# Shaping a minibinder against nucleoid-associated protein AMED_8912

The target was the nucleoid-associated protein AMED_8912, possibly represented here by a single domain. Its binding site comprised two helical stretches rich in leucine, methionine, alanine and glutamine, together with nearby loops.

Target sequence: MAQPGGGFDLSQLMQQAQQMQQKLVEAQEELANTEVTGTAGGGLVTATVSGDSQLKSLQIDPKVVDPDDVETLSDLIVAAVRDASASAQKLTEQKLGPLAGGLGGGGGMPDLGSLGFGG

Starting 66-residue minibinder: SSRAARRRFLRYQERAFREFYSRASGDADEDEIRRAVRRFSRKLDENDGNFAEAFSEVVREALAAQ

Backbone model:
């Protein structure tokens, strides 16, 4: 419904901005506390990053640890971290897209009923 | 990196502001909305990503210009 008087209702707008700030901070904190993984070499290297893309750990299969071939290990680590970062970006879109006006997952307006907000 | 994550977070805040400003101003055209978003983005950077502070500064400036 359009606001009578036009323009801005300053008190109401500031309250809504503070609510948005809180939601954004909460989503960013959730991302920082969520972990996602990426792999390379069919699972020989697994990287774990947070939803905000901070590298948390690496799991390396001993089969790729060869002192005479460190370049392969390095390449696999980089690939696994890139894969994990891509997953973190997808998670970020899923968490922040709805807050930014419906860009989460579909390219159109989200249908909140179909997202199953019971969980 | 944390720098890239920060830029993504700022971009989401800009989109949220655009939606919010568009609904609140009612009759704003695309050029006005674009200018408001650009000003908001500058204030957001100046305020270390604080949405409420950046929003309040943009609104105060718009009211003072009337």
């Amino acid at each position: 419904m359009a606001q009578p008087g036009g323009g801005f209702d300053l008190s109401q707008l500031m309250q809504q901005a503070q609510q948005m700030q809180q939601k954004l901070v909460e989503a960013q904190e959730e991302l920082a506390n969520t972990e996602v993984t990426g792999t390379a070499g069919g699972g020989l290297v697994t990287a774990t990053v947070s939803g905000d893309s901070q590298l948390k750990s690496l799991q390396i299969d001993p089969k790729v640890v060869d002192p005479d071939d460190v370049e392969t290990l390095s390449d696999l680590i980089v690939a696994a971290v890139r894969d994990a970062s891509a997953s973190a970006q997808k998670l970020t879109e899923q968490k922040l897209g709805p807050l930014a006006g419906g860009l989460g997952g579909g390219g159109g307006m989200p249908d909140l009923g179909s997202l199953g907000f019971g969980g | 990196s944390s720098r890239a994550a920060r830029r993504r977070f700022l971009r989401y805040q800009e989109r949220a502001f655009r939606e919010f400003y568009s609904r609140a101003s009612g009759d704003a055209d695309e050029d006005e909305i674009r200018r408001a978003v650009r000003r908001f983005s500058r204030k957001l950077d100046e305020n270390d990503g604080n949405f409420a502070e950046a929003f309040s500064e943009v609104v105060r400036e718009a009211l003072a210009a009337q």

Every structure and every effect on binding described here came from computation, not measurement. Binder helix 1 initially lay against target L24, Q28, D52, S53 and the stretch from Q89 to A100, while helix 3 followed the target helix from L10 to L24. Each variant was made from, and compared with, the best design so far, called the reference. Replaced residues always belong to the binder.

## Helix 1 and the following loop

The first variant carried R8->K, replacing an arginine that hydrogen-bonded to target S53 and rested against Q89. The change was predicted to be neutral, and arginine was retained. Lysine touched target T92 instead, and binder L63 gained contact with target F8, perhaps offsetting the lost bond.

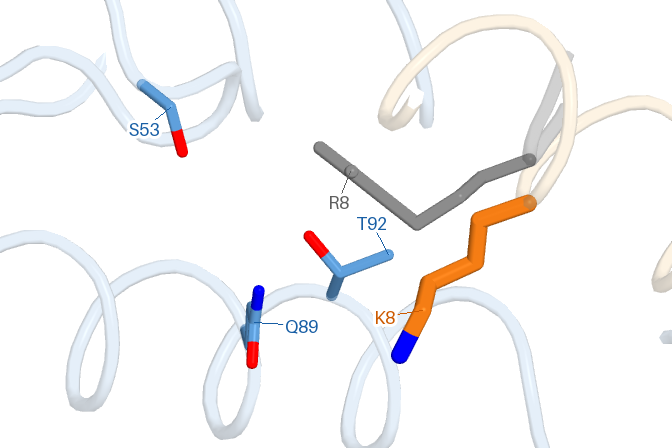
R8->K beside target S53, Q89 and T92, with the old side chain gray, the new one orange and target residues blue. The close-ups each come from a single predicted structure, whose polar contacts are dashed; the text counts only contacts that most of the models share.

E19->N and F20->Q together replaced two residues with no steady target contact. The calculation strongly favored the pair, which became the reference. The binder shifted, its N19 hydrogen-bonded to the backbone of target A100, and its Q20 grazed target Q16, A17 and M20. A short amide suits an exposed backbone, but neither replacement was tested alone, so the credit cannot be divided.

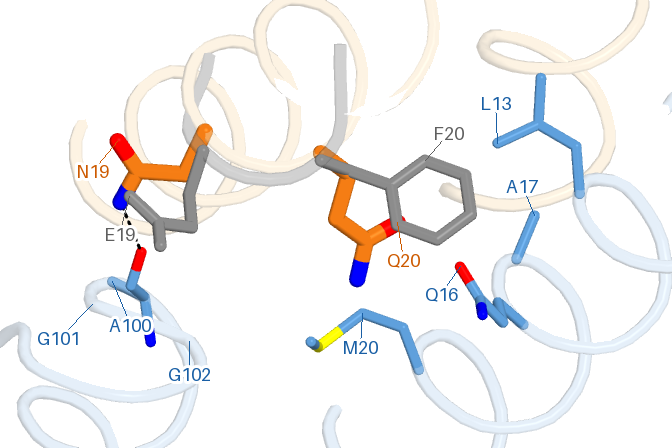
E19->N and F20->Q with target Q16, A17, M20, A100 and G101.

Next, R23->Q replaced a residue lying against target L103, and G26->L replaced a loop glycine with no lasting partner. This variant was far inferior by the score and was dropped. It could not be placed reliably on the target. Glycine permits backbone angles that leucine resists, so loop strain was one possible cause.

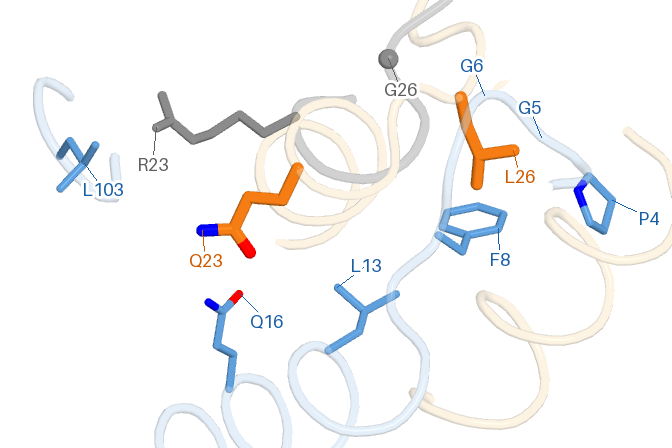
R23->Q and G26->L laid onto the reference pose, near target F8, L13, Q16 and L103.

## Helix 3 and the flanks of helix 1

In helix 3, S56->I replaced a serine touching target M14. The replacement was predicted to stabilize the complex and was carried forward. Isoleucine reached both target L13 and M14, probably suiting this nonpolar patch better than a hydroxyl did. Elsewhere, binder R15 gained a hydrogen bond to the backbone of target G101, while binder V59 lost target M14.

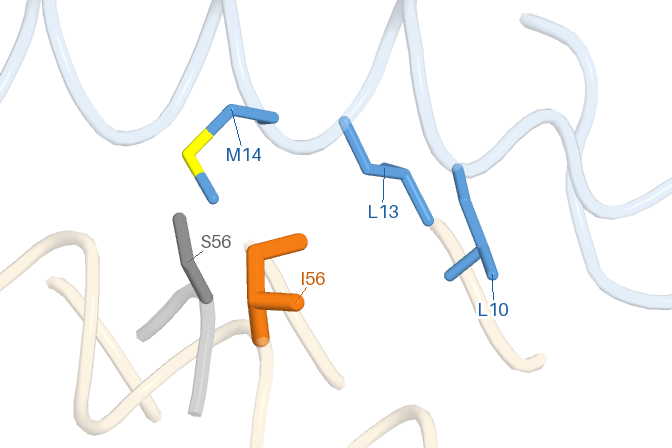
S56->I with target L10, L13 and M14.

N19->Q and F51->N came together. Binder N19 had hydrogen-bonded to the backbone of target A100 and G101. Binder F51 had nestled among target A17, M20, Q21 and L24, with a backbone hydrogen bond to Q21. The pair was predicted to be highly deleterious, and no dependable pose emerged. Losing the aromatic ring was a plausible cause, although the longer amide at position 19 may also have mattered.

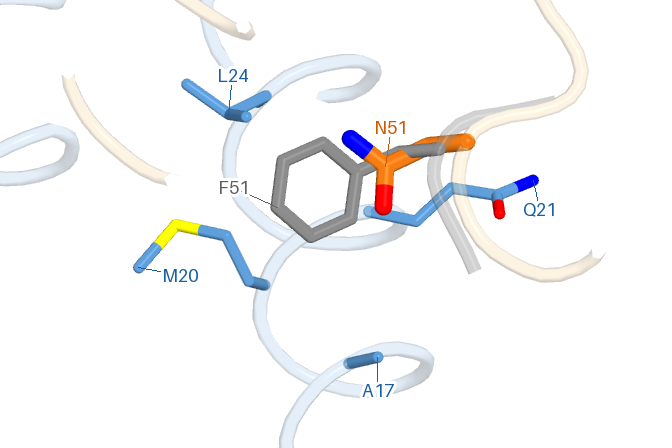
F51->N laid onto the reference pose, with target A17, M20, Q21 and L24.

Near the start of helix 1, A5->I enlarged a residue touching target D52. The calculation strongly disfavored it. Isoleucine still met D52, and binder Q13 gained target L24, but binder R15, I56 and V59 each lost an interaction. A branched hydrocarbon beside a charged loop residue may have disturbed the wider fit.

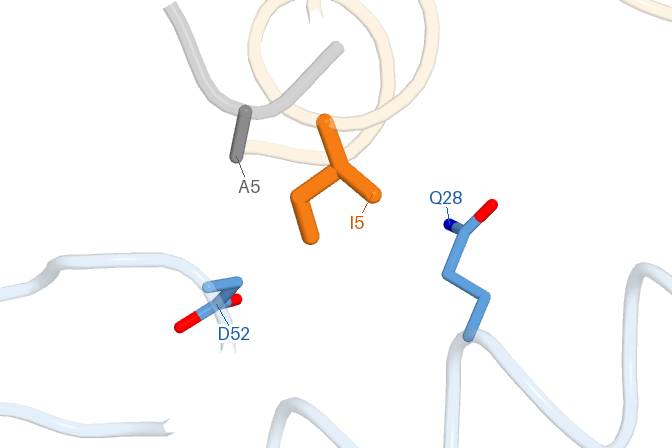
A5->I with target Q28 and D52.

N50->I altered the loop residue just before helix 3, which only brushed target Q21. It was expected to hurt badly, and the binder's placement became uncertain. So slight a contact does not explain this, though asparagine often caps the start of a helix, which isoleucine cannot do.

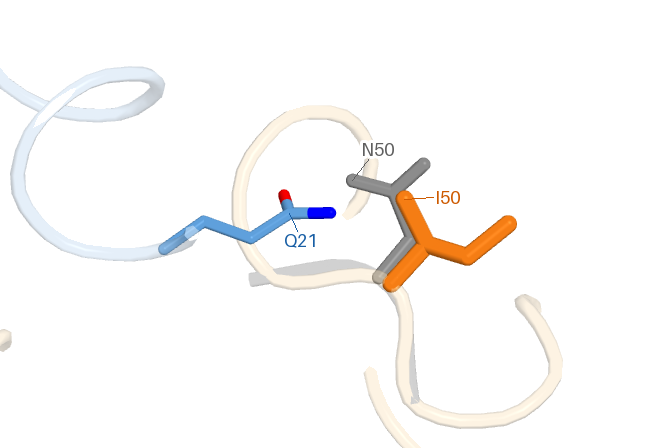
N50->I laid onto the reference pose, beside target Q21.

## The middle of helix 1

Q20->M replaced a glutamine that by then rested on the target's M20. This variant was superior by the score and became the reference. The new methionine touched target Q16 as well as M20, and binder R15 gained a hydrogen bond to the backbone of target G102. A flexible nonpolar chain probably fitted this surface better than an amide.

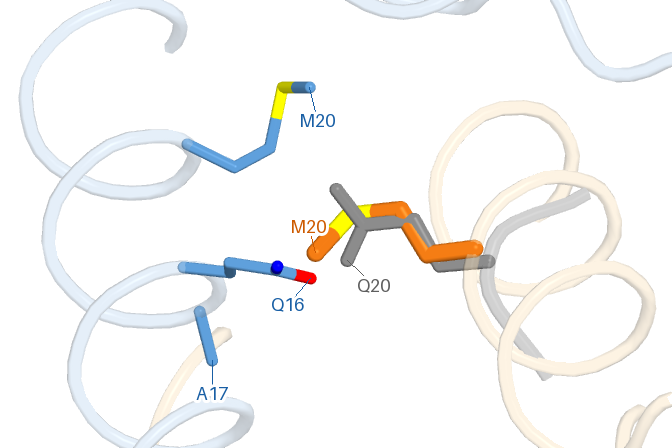
Q20->M with target Q16, A17 and M20.

A16->G removed a methyl group lying against target M20 and A100. The replacement was predicted to destabilize the complex. Glycine scarcely reached either partner, although binder M20 gained target A17, and binder R15 lost its bond to target G102. Poorer packing and glycine's low helix propensity were both likely costs.

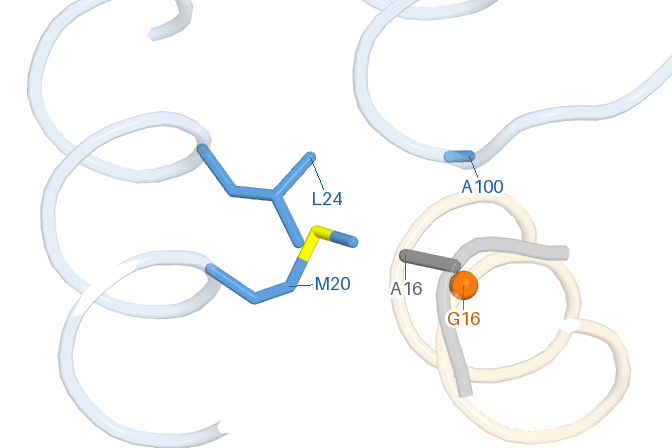
A16->G with target M20, L24 and A100.

The same alanine changed in a variant combining R15->E with A16->P. Binder R15 had formed a salt bridge with target E93, touched A100 and G102, and bonded to the G102 backbone. By the score, the result was far inferior. In a shifted pose, glutamate kept only target A100, while proline met target M20, L99 and A100. Charge reversal, a proline-distorted helix or both could have been responsible.

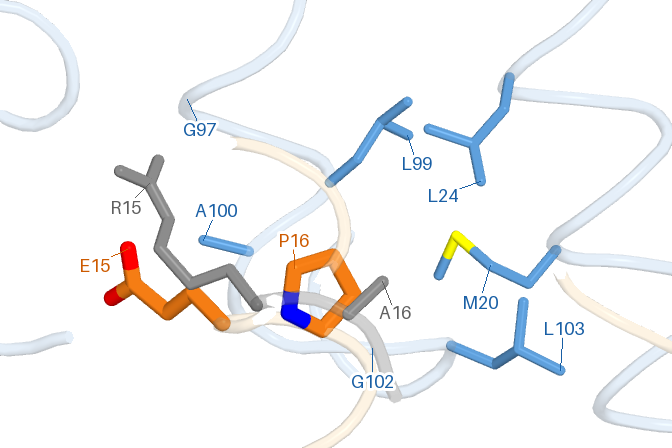
R15->E and A16->P with target M20, L99, A100 and G102.

A16->E alone put a carboxylate where alanine had met target M20 and A100. A large destabilization was predicted. Glutamate retained only target M20, the binder moved, and its Y12 and R15 both lost hold of target E93. Together with the glycine result, this suggested a snug nonpolar space suited to a methyl group.

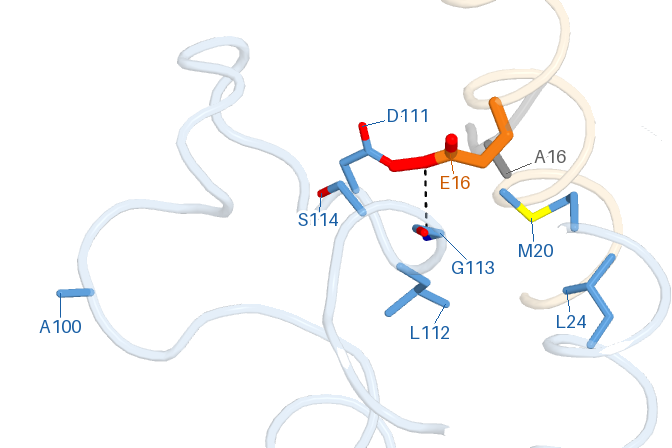
A16->E with target M20, L24 and A100.

## Helix 2 and the length of helix 1

On helix 2, E30->M changed a residue with no persistent target partner. The predicted effect was neutral, so the reference stood. Methionine found no partner either, which probably explains the indifference, although the bond from binder R15 to target G102 disappeared.

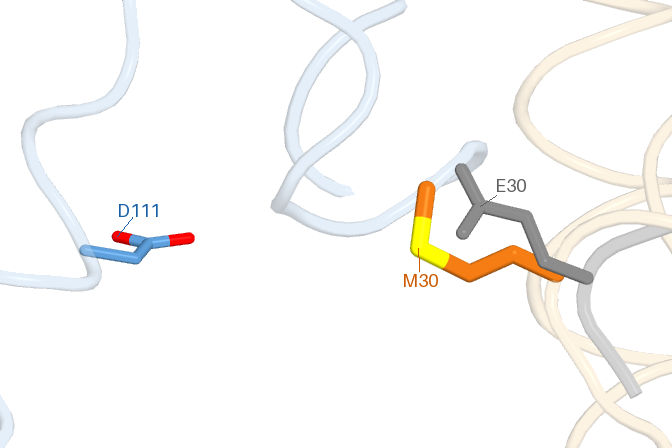
E30->M with target D111.

Y12->F was paired with R15->Y. Binder Y12 had lain across target T92, E93, L96, G97 and A100 and hydrogen-bonded to E93, while binder R15 spanned target E93, A100 and G102. The combination was heavily disfavored by the calculation. The pose changed, leaving phenylalanine only target L96 and the new tyrosine only target A100. Losing both polar links to E93 was a likely cause, though their separate contributions remained unknown.

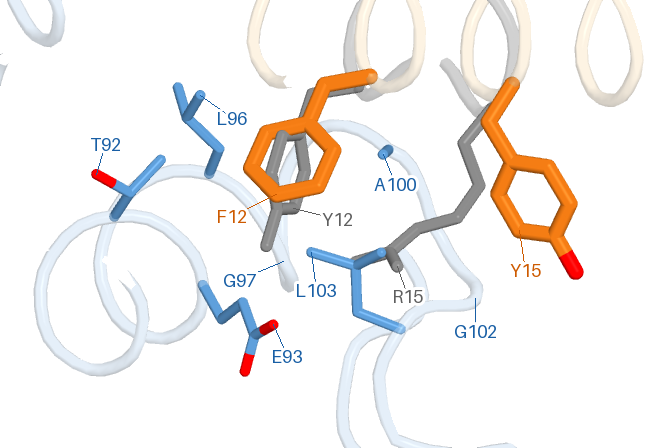
Y12->F and R15->Y with target T92, E93, L96, A100 and G102.

Y12->W placed a larger ring at that same site along target T92 to A100. It was predicted to be strongly deleterious. Tryptophan touched target L24, L96, L99 and A100 and bonded to the L96 backbone, but abandoned E93. The binder shifted, and its F51, I56 and V59 each lost a contact, suggesting that the bulkier ring was accommodated at the expense of helix 3.

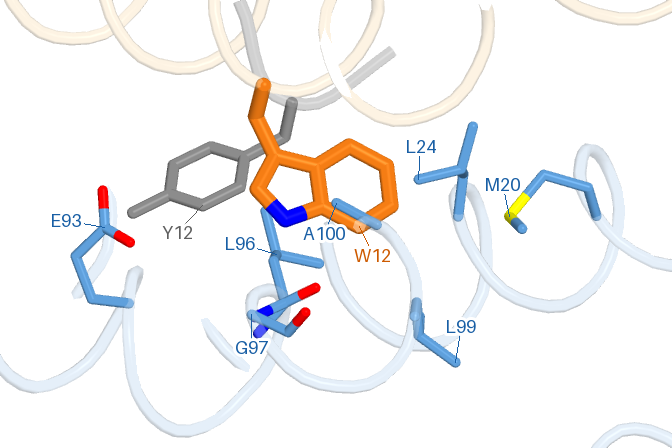
Y12->W with target L24, E93, L96, L99 and A100.

R23->Q was then tried alone, in a reference where the arginine had no steady target contact. The calculation neither favored nor disfavored it, and it was not kept. Glutamine also stayed free of the target, and binder R15 lost its bond to target G102. This pointed toward G26->L as the earlier pair's problem, although the reference had since changed.

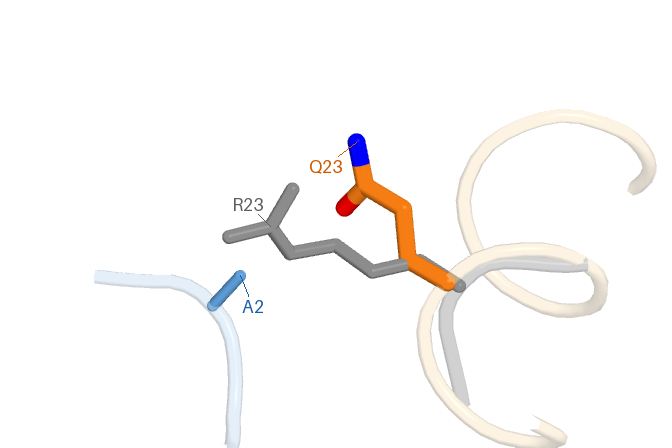
R23->Q with target A2.

R8->I replaced the arginine that bonded to target S53 and touched Q89. This replacement was expected to hurt. Isoleucine lay against target Q89 and T92, but the pose moved and binder Y12 and R15 lost their polar links to target E93. Since lysine had been tolerated without the S53 bond, length or positive charge probably mattered more than that bond.

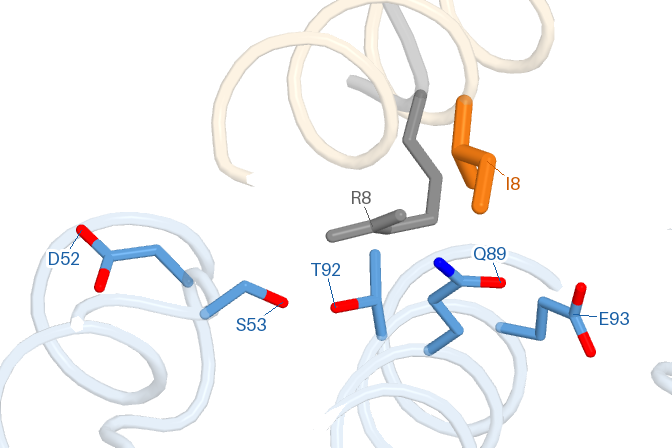
R8->I with target S53, Q89, T92 and E93.

## The whole interface

The best design carried E19->N, F20->M (by way of glutamine) and S56->I. It was far superior to the start by the score, and its interface was predicted with confidence.

Final sequence: SSRAARRRFLRYQERAFRNMYSRASGDADEDEIRRAVRRFSRKLDENDGNFAEAFIEVVREALAAQ

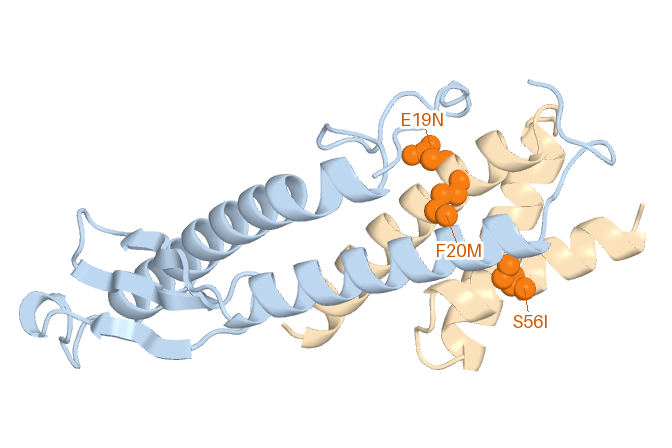
The final complex, with the target pale blue, the binder pale orange and side chains that differ from the start as orange spheres.

Against the target's nonpolar surface from F8 to L24, the predictions favored hydrophobic binder side chains, specifically methionine over glutamine at position 20 and isoleucine over serine at 56. Binder F9, Y21, F51, F55, V59 and L63 also covered this surface, though none was tested alone.

Along target E93 to G102, the favored arrangement was more polar: binder Y12 and R15 held E93, and binder N19 bonded to exposed backbone. The calculations also preferred small alanines at binder positions 5 and 16 and a long, positively charged residue at 8. Positions 23 and 30 tolerated the single replacements tried.

The predictions argued against extra bulk at binder positions 5 and 12, glycine or glutamate at 16, and isoleucine at 8 or 50. With less certainty about the individual causes, they also disfavored combinations that removed binder G26, F51 or R15, or put proline within helix 1.